The surface that this nanobody covers on its target, a bacterial DUF3024 domain-containing protein, is made of helical segments, a proline-containing loop, part of a sheet and the loop at the C-terminus. It mixes nonpolar side chains with charged ones and exposed backbone. Every structure here is a prediction, and each statement about binding comes from scoring the modelled interface, not from measurement.

Target sequence: MALSEFEIKKCEKEIEDFMKLRRPPAHIRNKLDLGYRIDGQSVEIFEIRPQWRDPSKNMETPVAKATFVKTQGCWKVFWQRADLKWHGYEPAPKVKSFKDFLKIVAEDKHACFFG

Starting nanobody: EVQLVESGGGLVQPGGSLRLSCAASGRTLSTFVMAWYRQAPGKGRELVAGITRSGRTLYADSVKGRFTISRDNAKNTLYLQMNSLRPEDTAVYYCAASTGALRFRAAFLEGAMNYWGQGTLVTVSS

This is the structural model for those sequences.
């Protein structure tokens, strides 16, 4: 079940505010940047770097994902481990709001998202 | 909108100790990566120590085992405890902070730092 148009707009506002603070300084973004996408019920945050073999193309490395569960009115929180699979974020596997997810990612208390 | 002010520098004999402080204002530091850099006369600025949001630390090889970085989020303050000081530790020491959501080592790149203090001079001389 995909996010509604209203839910998408709300998430976009919140994550754009997050990006204003959390993207690296502009002068290094050609080497290292941070991005997001909204896909179905999920919002994914990822790191952006040039591909080694073809620097005109970028590579995206997953950092964090939040998936909305409409029947529960909550967001499931995921991170990507070394096996390149999404895993539930054990310290807080569900949060009530998308803003709470963004706070958890920014704080990175357990070094899961950024090491 | 974030201001960083260092203190605690001074003149000390070789083998002595100093504790640097960096007071932050404007925002709480809990989601910032923090670091100490130093610049010796005639040299470039180099990373001395860094501390992540989660408390993971990184040290330059030249100071490992002698310096300890720490943070007190309740006081919005970063510290550098410097023990067994050597003449080659003589430098202006700078506090720096990054708001960027970057992986561990990339977060301590000088270009990734958003805010810098004015510096505090440490002189180690007999």

Residues are numbered sequentially along each chain, not by an antibody scheme. At the start, CDR3 makes most of the contacts, with help from binder Thr31 in CDR1 and Arg53 and Ser54 in CDR2. Each round applies substitutions to the best design so far, called the reference, and is compared with it.

Round 1 tries p.Thr31Trp/p.Ser54Trp/p.Thr99Asp/p.Gly100Ile across all three CDRs, and predicted binding is greatly reduced. In the reference, binder Thr31 hydrogen-bonds to target Arg22, binder Ser54 lies against target Lys109 and Ala111, and binder Thr99 hydrogen-bonds to the backbone of target Leu21. The variant cannot be placed reliably on the target. Three bulkier side chains and a new charge may overwhelm a close fit, but no single substitution can be blamed.

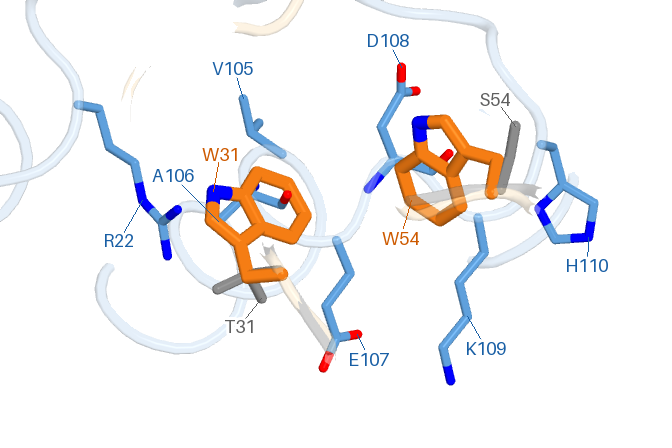
Binder p.Thr31Trp/p.Ser54Trp is laid onto the reference pose near target Arg22, Ala106, Glu107 and Lys109, with old side chains gray, new ones orange and target residues blue. Only one of the repeated predictions is pictured each time, with dashes for its possible hydrogen bonds; the text follows the consensus of the predictions, so the two can differ.

Round 2, p.Arg27Ser/p.Arg103Ser, gives a much poorer predicted binder. Binder Arg27 in CDR1 only grazes target Leu21, while binder Arg103 in CDR3 forms a salt bridge with target Glu47 and a hydrogen bond to the backbone of target Phe113. The serines remove two positive charges, but without a dependable model of the complex it is unclear which change matters.

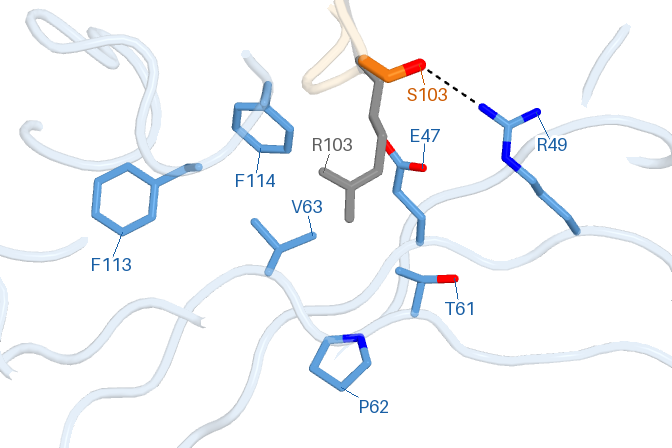
Binder p.Arg103Ser is shown with target Glu47, Arg49, Phe113 and Phe114.

In round 3, p.Ser54Tyr/p.Gly111Pro is far inferior by the score. Tyrosine puts a large ring where binder Ser54 meets the target's C-terminal loop. Proline restricts the CDR3 backbone and removes its amide hydrogen where binder Gly111 makes a backbone hydrogen bond to target His27. Either could be disruptive, though the variant's placement is too uncertain to tell.

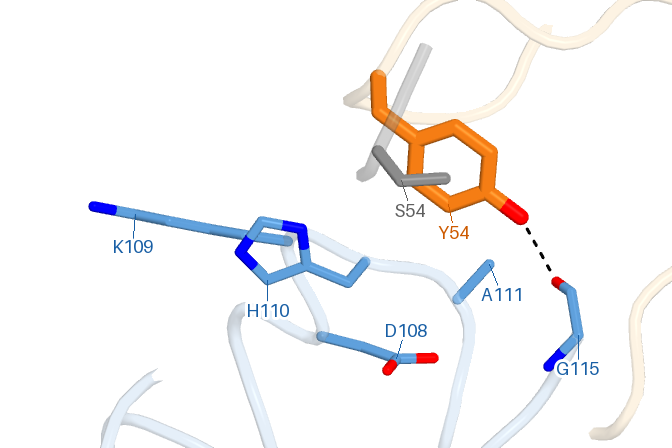
Binder p.Ser54Tyr is shown beside target Lys109, Ala111 and Gly115.

Round 4 introduces p.Arg27Ile/p.Gly100Tyr, which is computed to be unfavorable. Binder Ile27 finds no consistent partner. In CDR3, binder Tyr100 rests on target Pro24 and Pro25, whereas the glycine only brushes target Leu21, Arg22 and Arg23. Aromatic rings often pair well with proline, so the contacts do not explain the decline. The starting design remains the reference.

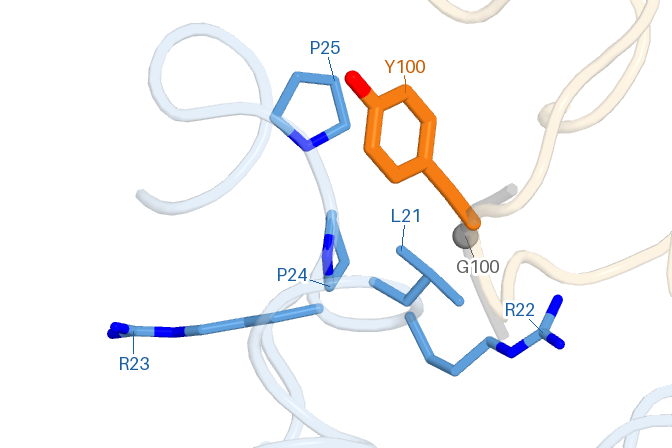
Binder p.Gly100Tyr is shown along the target stretch from Leu21 to Pro25.

Round 5 makes the single CDR3 substitution p.Ala101Leu, and predicted binding is improved. The alanine touches target Phe114 and shares a backbone-to-backbone hydrogen bond with target Arg22. Leucine keeps both and also packs against target Phe18, Arg22, Leu34 and Ala106. It appears to fill a largely hydrophobic pocket that a methyl group leaves mostly empty. Binder Leu101 is carried forward.

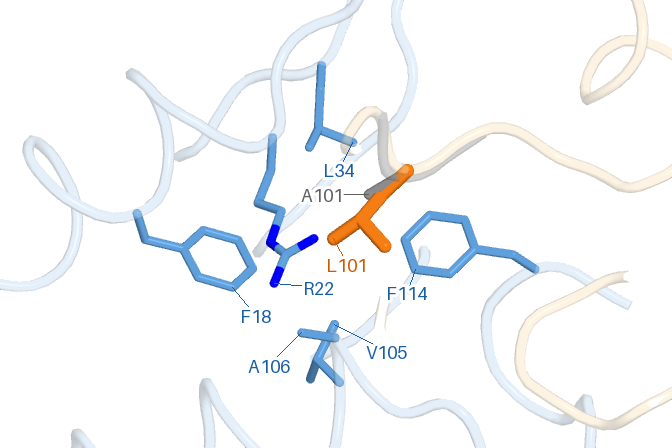
Binder p.Ala101Leu is shown among target Phe18, Arg22, Leu34, Ala106 and Phe114.

With p.Ala106Tyr in CDR3, round 6 yields a better predicted binder. The binder's alanine hardly reaches target Leu32, but the tyrosine lies against target Leu32 and Arg49 and hydrogen-bonds to that arginine. A nonpolar ring with a polar tip plausibly suits this mixed patch. Binder Tyr106 joins the reference.

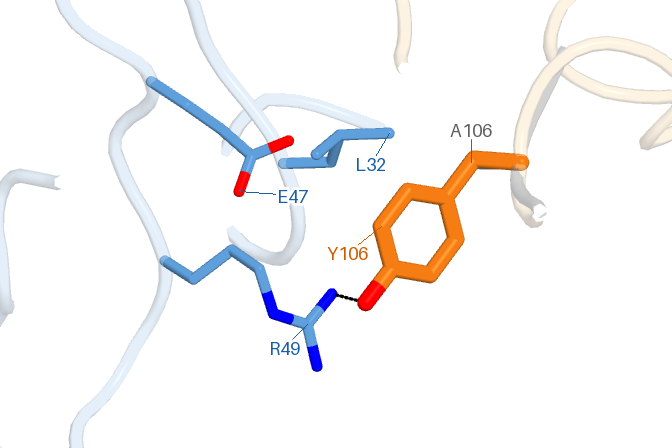
Binder p.Ala106Tyr is shown with target Leu32, Glu47 and Arg49.

Round 7, p.Gly100Asp/p.Tyr106Leu, is computed to be strongly unfavorable. Leucine cannot supply the tyrosine's side-chain hydrogen bond to target Arg49, and aspartate brings a charge, possibly costly to bury, next to target Leu21, Arg22 and Arg23. Both explanations are tentative, since no trustworthy binding arrangement emerges.

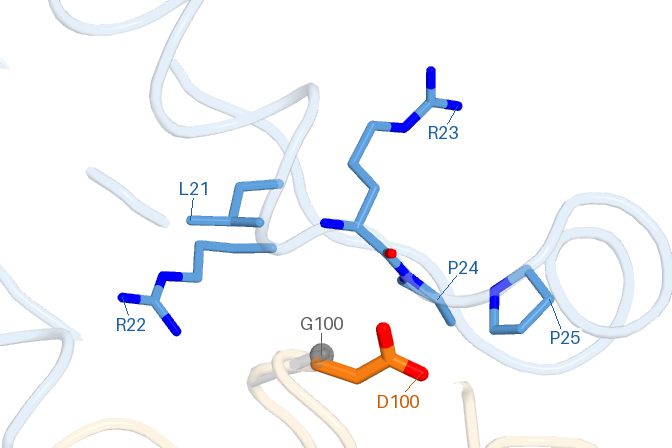
Binder p.Gly100Asp is shown near target Leu21, Arg22, Arg23 and Pro24.

Round 8 tests p.Leu101Ile, and predicted binding is sharply reduced. The isoleucine keeps the backbone hydrogen bond and still touches target Phe18, Arg22, Ala106 and Phe114, losing only target Leu34. That is a small difference for so large a drop. Shape may matter more: isoleucine branches next to the backbone and may sit less comfortably in the pocket. The reference keeps leucine.

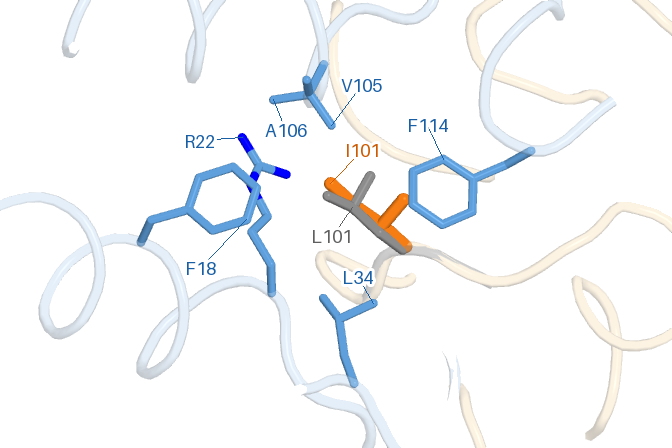
Binder p.Leu101Ile is shown among target Phe18, Leu34, Ala106 and Phe114.

In round 9, p.Thr31Ile/p.Gly100Ala is superior by the score. Binder Ile31 retains the backbone hydrogen bond to target Arg22 but gives up the threonine's side-chain bond and its packing against target Ala106 and Glu107. Binder Arg53 also loses contact with those two residues. Meanwhile, binder Ala100 gains contact with target Pro24. Its methyl group may add packing and steady the loop, but the two effects cannot be separated. Both substitutions are kept.

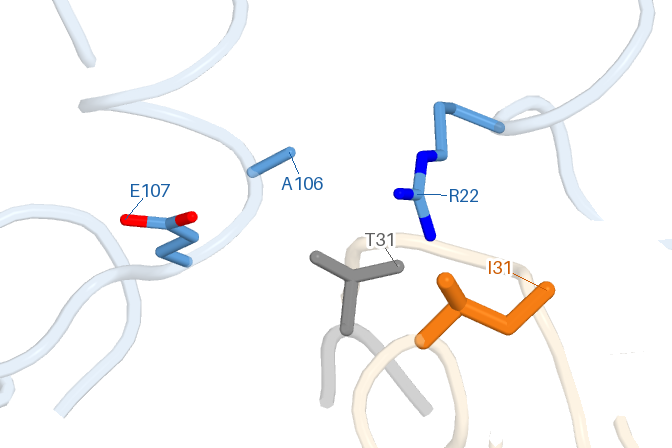
Binder p.Thr31Ile is shown with target Arg22, Ala106 and Glu107.

Round 10 combines p.Ile31Thr/p.Leu101Ala/p.Tyr106Ser/p.Leu109Phe and produces a poorer predicted binder. Binder Thr31 and Arg53 recover their earlier contacts, and binder Phe109 in CDR3 meets target Ile28. However, binder Ala101 no longer reaches target Phe18 or Ala106, and binder Ser106 hydrogen-bonds to target Arg49 without the ring's packing. The lost CDR3 packing probably outweighs the gains.

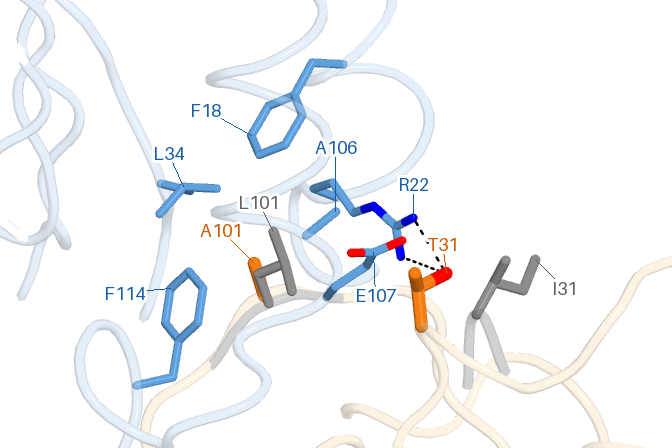
Binder p.Ile31Thr/p.Leu101Ala is shown with target Phe18, Arg22, Ala106, Glu107 and Phe114.

For round 11, p.Arg103Leu/p.Phe104Asn in CDR3, predicted binding is reduced. Binder Leu103 trades the salt bridge with target Glu47 for a backbone hydrogen bond, and lies against target Glu47, Thr61 and Phe114. Binder Asn104 preserves the phenylalanine's backbone bond with target Phe114 and its contact with target Gly115. The cost may come from placing a nonpolar side chain beside a carboxylate, from removing the aromatic ring, or from both.

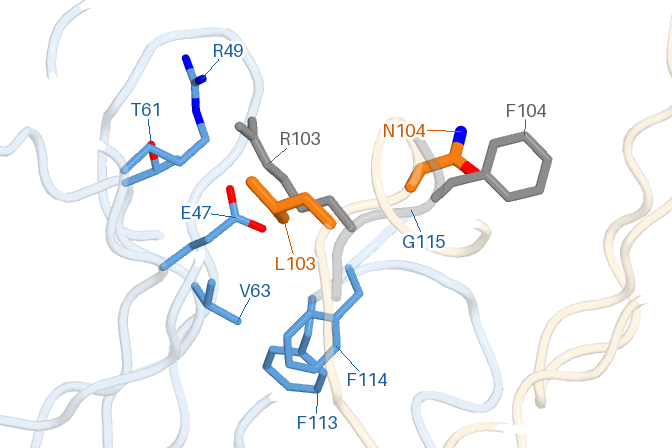
Binder p.Arg103Leu/p.Phe104Asn is shown with target Glu47, Thr61, Phe114 and Gly115.

Round 12 makes the CDR3 substitution p.Leu102Tyr, which is inferior by the score. The tyrosine keeps the leucine's contacts with target Pro24 and Leu32 and adds target Ile28. Nearby, binder Leu101 gains target Leu34 and binder Asn114 gains target Pro25, while binder Ala100 loses target Pro24. The larger ring may shift the loop, although the contacts alone do not account for the result.

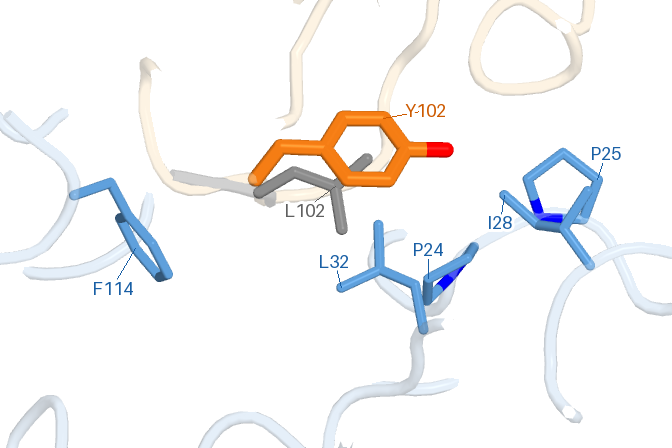
Binder p.Leu102Tyr is shown beside target Pro24, Pro25, Ile28 and Leu32.

Round 13, p.Arg103Thr, leaves predicted binding essentially unchanged. The salt bridge disappears, but the threonine hydrogen-bonds to target Glu47 through both backbone and side chain, and touches target Phe114. Binder Gly111 loses its bond to target His27. A short hydroxyl-bearing residue seems able to stand in for arginine here. With no clear gain, the reference keeps Arg103.

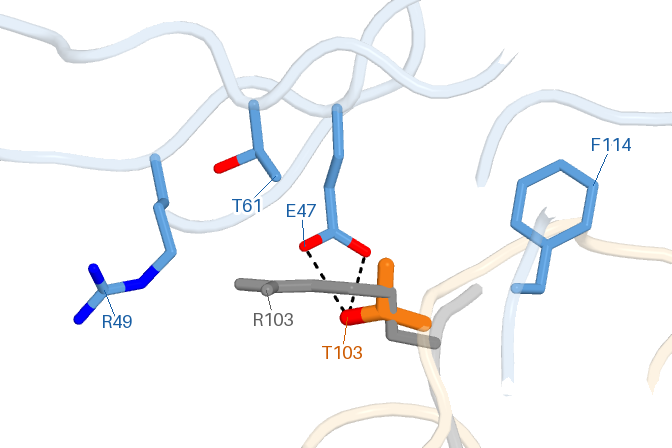
Binder p.Arg103Thr is shown with target Glu47, Arg49, Thr61 and Phe114.

Round 14 applies p.Ile31Thr/p.Ala100Gly/p.Leu101Ala/p.Tyr106Ser, giving a much poorer predicted binder. Binder Thr31 regains its contacts, and binder Arg53 meets target Glu107 and Asp108. In CDR3, binder Gly100 loses target Pro24, binder Ala101 leaves much of the pocket vacant, and binder Ser106 only skims target Leu32, Glu47 and Arg49. As in round 10, extra CDR1 and CDR2 contacts apparently cannot make up for smaller CDR3 side chains.

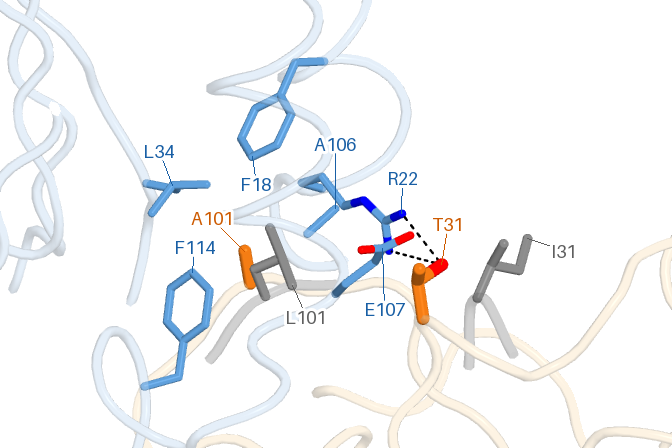
Binder p.Ile31Thr/p.Leu101Ala is shown near target Phe18, Arg22, Leu34, Glu107 and Phe114.

In round 15, p.Arg53Ile/p.Arg103Ser/p.Ala112Val/p.Asn114Gln is computed to be favorable. Binder Ile53 removes a positive charge close to target Arg22, which may relieve repulsion, and rests against target Glu107. Binder Ser103 replaces the salt bridge to target Glu47 with backbone and side-chain hydrogen bonds, and binder Leu102 now touches that glutamate too. Later in CDR3, binder Val112 remains in only light contact, while binder Gln114 settles against target Pro25. No one substitution can take the credit, and all four are kept. Serine at binder position 103 also appears in round 2, so its effect there cannot be read apart from the surrounding sequence.

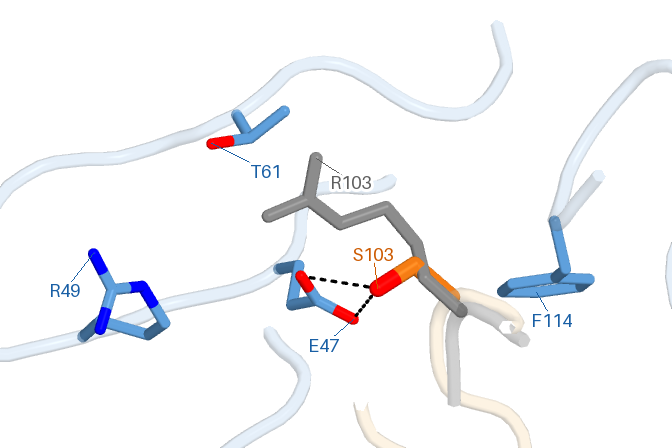
Binder p.Arg103Ser is shown with target Glu47, Arg49, Thr61 and Phe114.

The round 15 design is the best overall. It is far superior to the start by the score, and its interface is predicted with confidence. It carries p.Thr31Ile/p.Arg53Ile/p.Gly100Ala/p.Ala101Leu/p.Arg103Ser/p.Ala106Tyr/p.Ala112Val/p.Asn114Gln.

Final nanobody: EVQLVESGGGLVQPGGSLRLSCAASGRTLSIFVMAWYRQAPGKGRELVAGITISGRTLYADSVKGRFTISRDNAKNTLYLQMNSLRPEDTAVYYCAASTALLSFRYAFLEGVMQYWGQGTLVTVSS

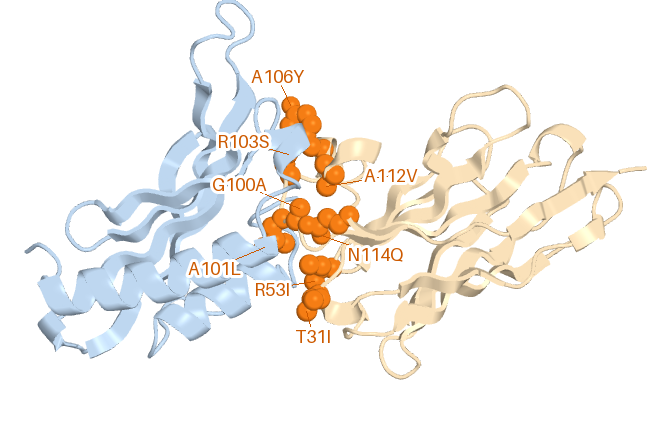
The whole final complex is shown with the target pale blue, the binder pale orange and the side chains that differ from the start as orange spheres.

The predictions favor a binder whose CDR3 carries the interface, with backbone hydrogen bonds from binder positions 99 and 101 to target Arg22 and from binder position 104 to target Phe114. The clearest side-chain preferences, each isolated by a single substitution, are leucine at binder position 101, in the pocket lined by target Phe18 and Phe114, and tyrosine at binder position 106, against target Leu32 and Arg49. Leucine is preferred to tyrosine at binder position 102, and position 103 accepts a polar partner for target Glu47, either arginine or a short hydroxyl-bearing residue. Alanine at binder position 100, isoleucines at 31 and 53, valine at 112 and glutamine at 114 are supported only in combination.

The predictions disfavor alanine or isoleucine at binder position 101. On the weaker evidence of combined substitutions, they also argue against bulky or acidic residues at binder position 100, large aromatics at 54, proline at 111, replacing Arg27 and removing the ring at 106. Side chains shaped to fit this surface appear to count for more than simply adding contacts.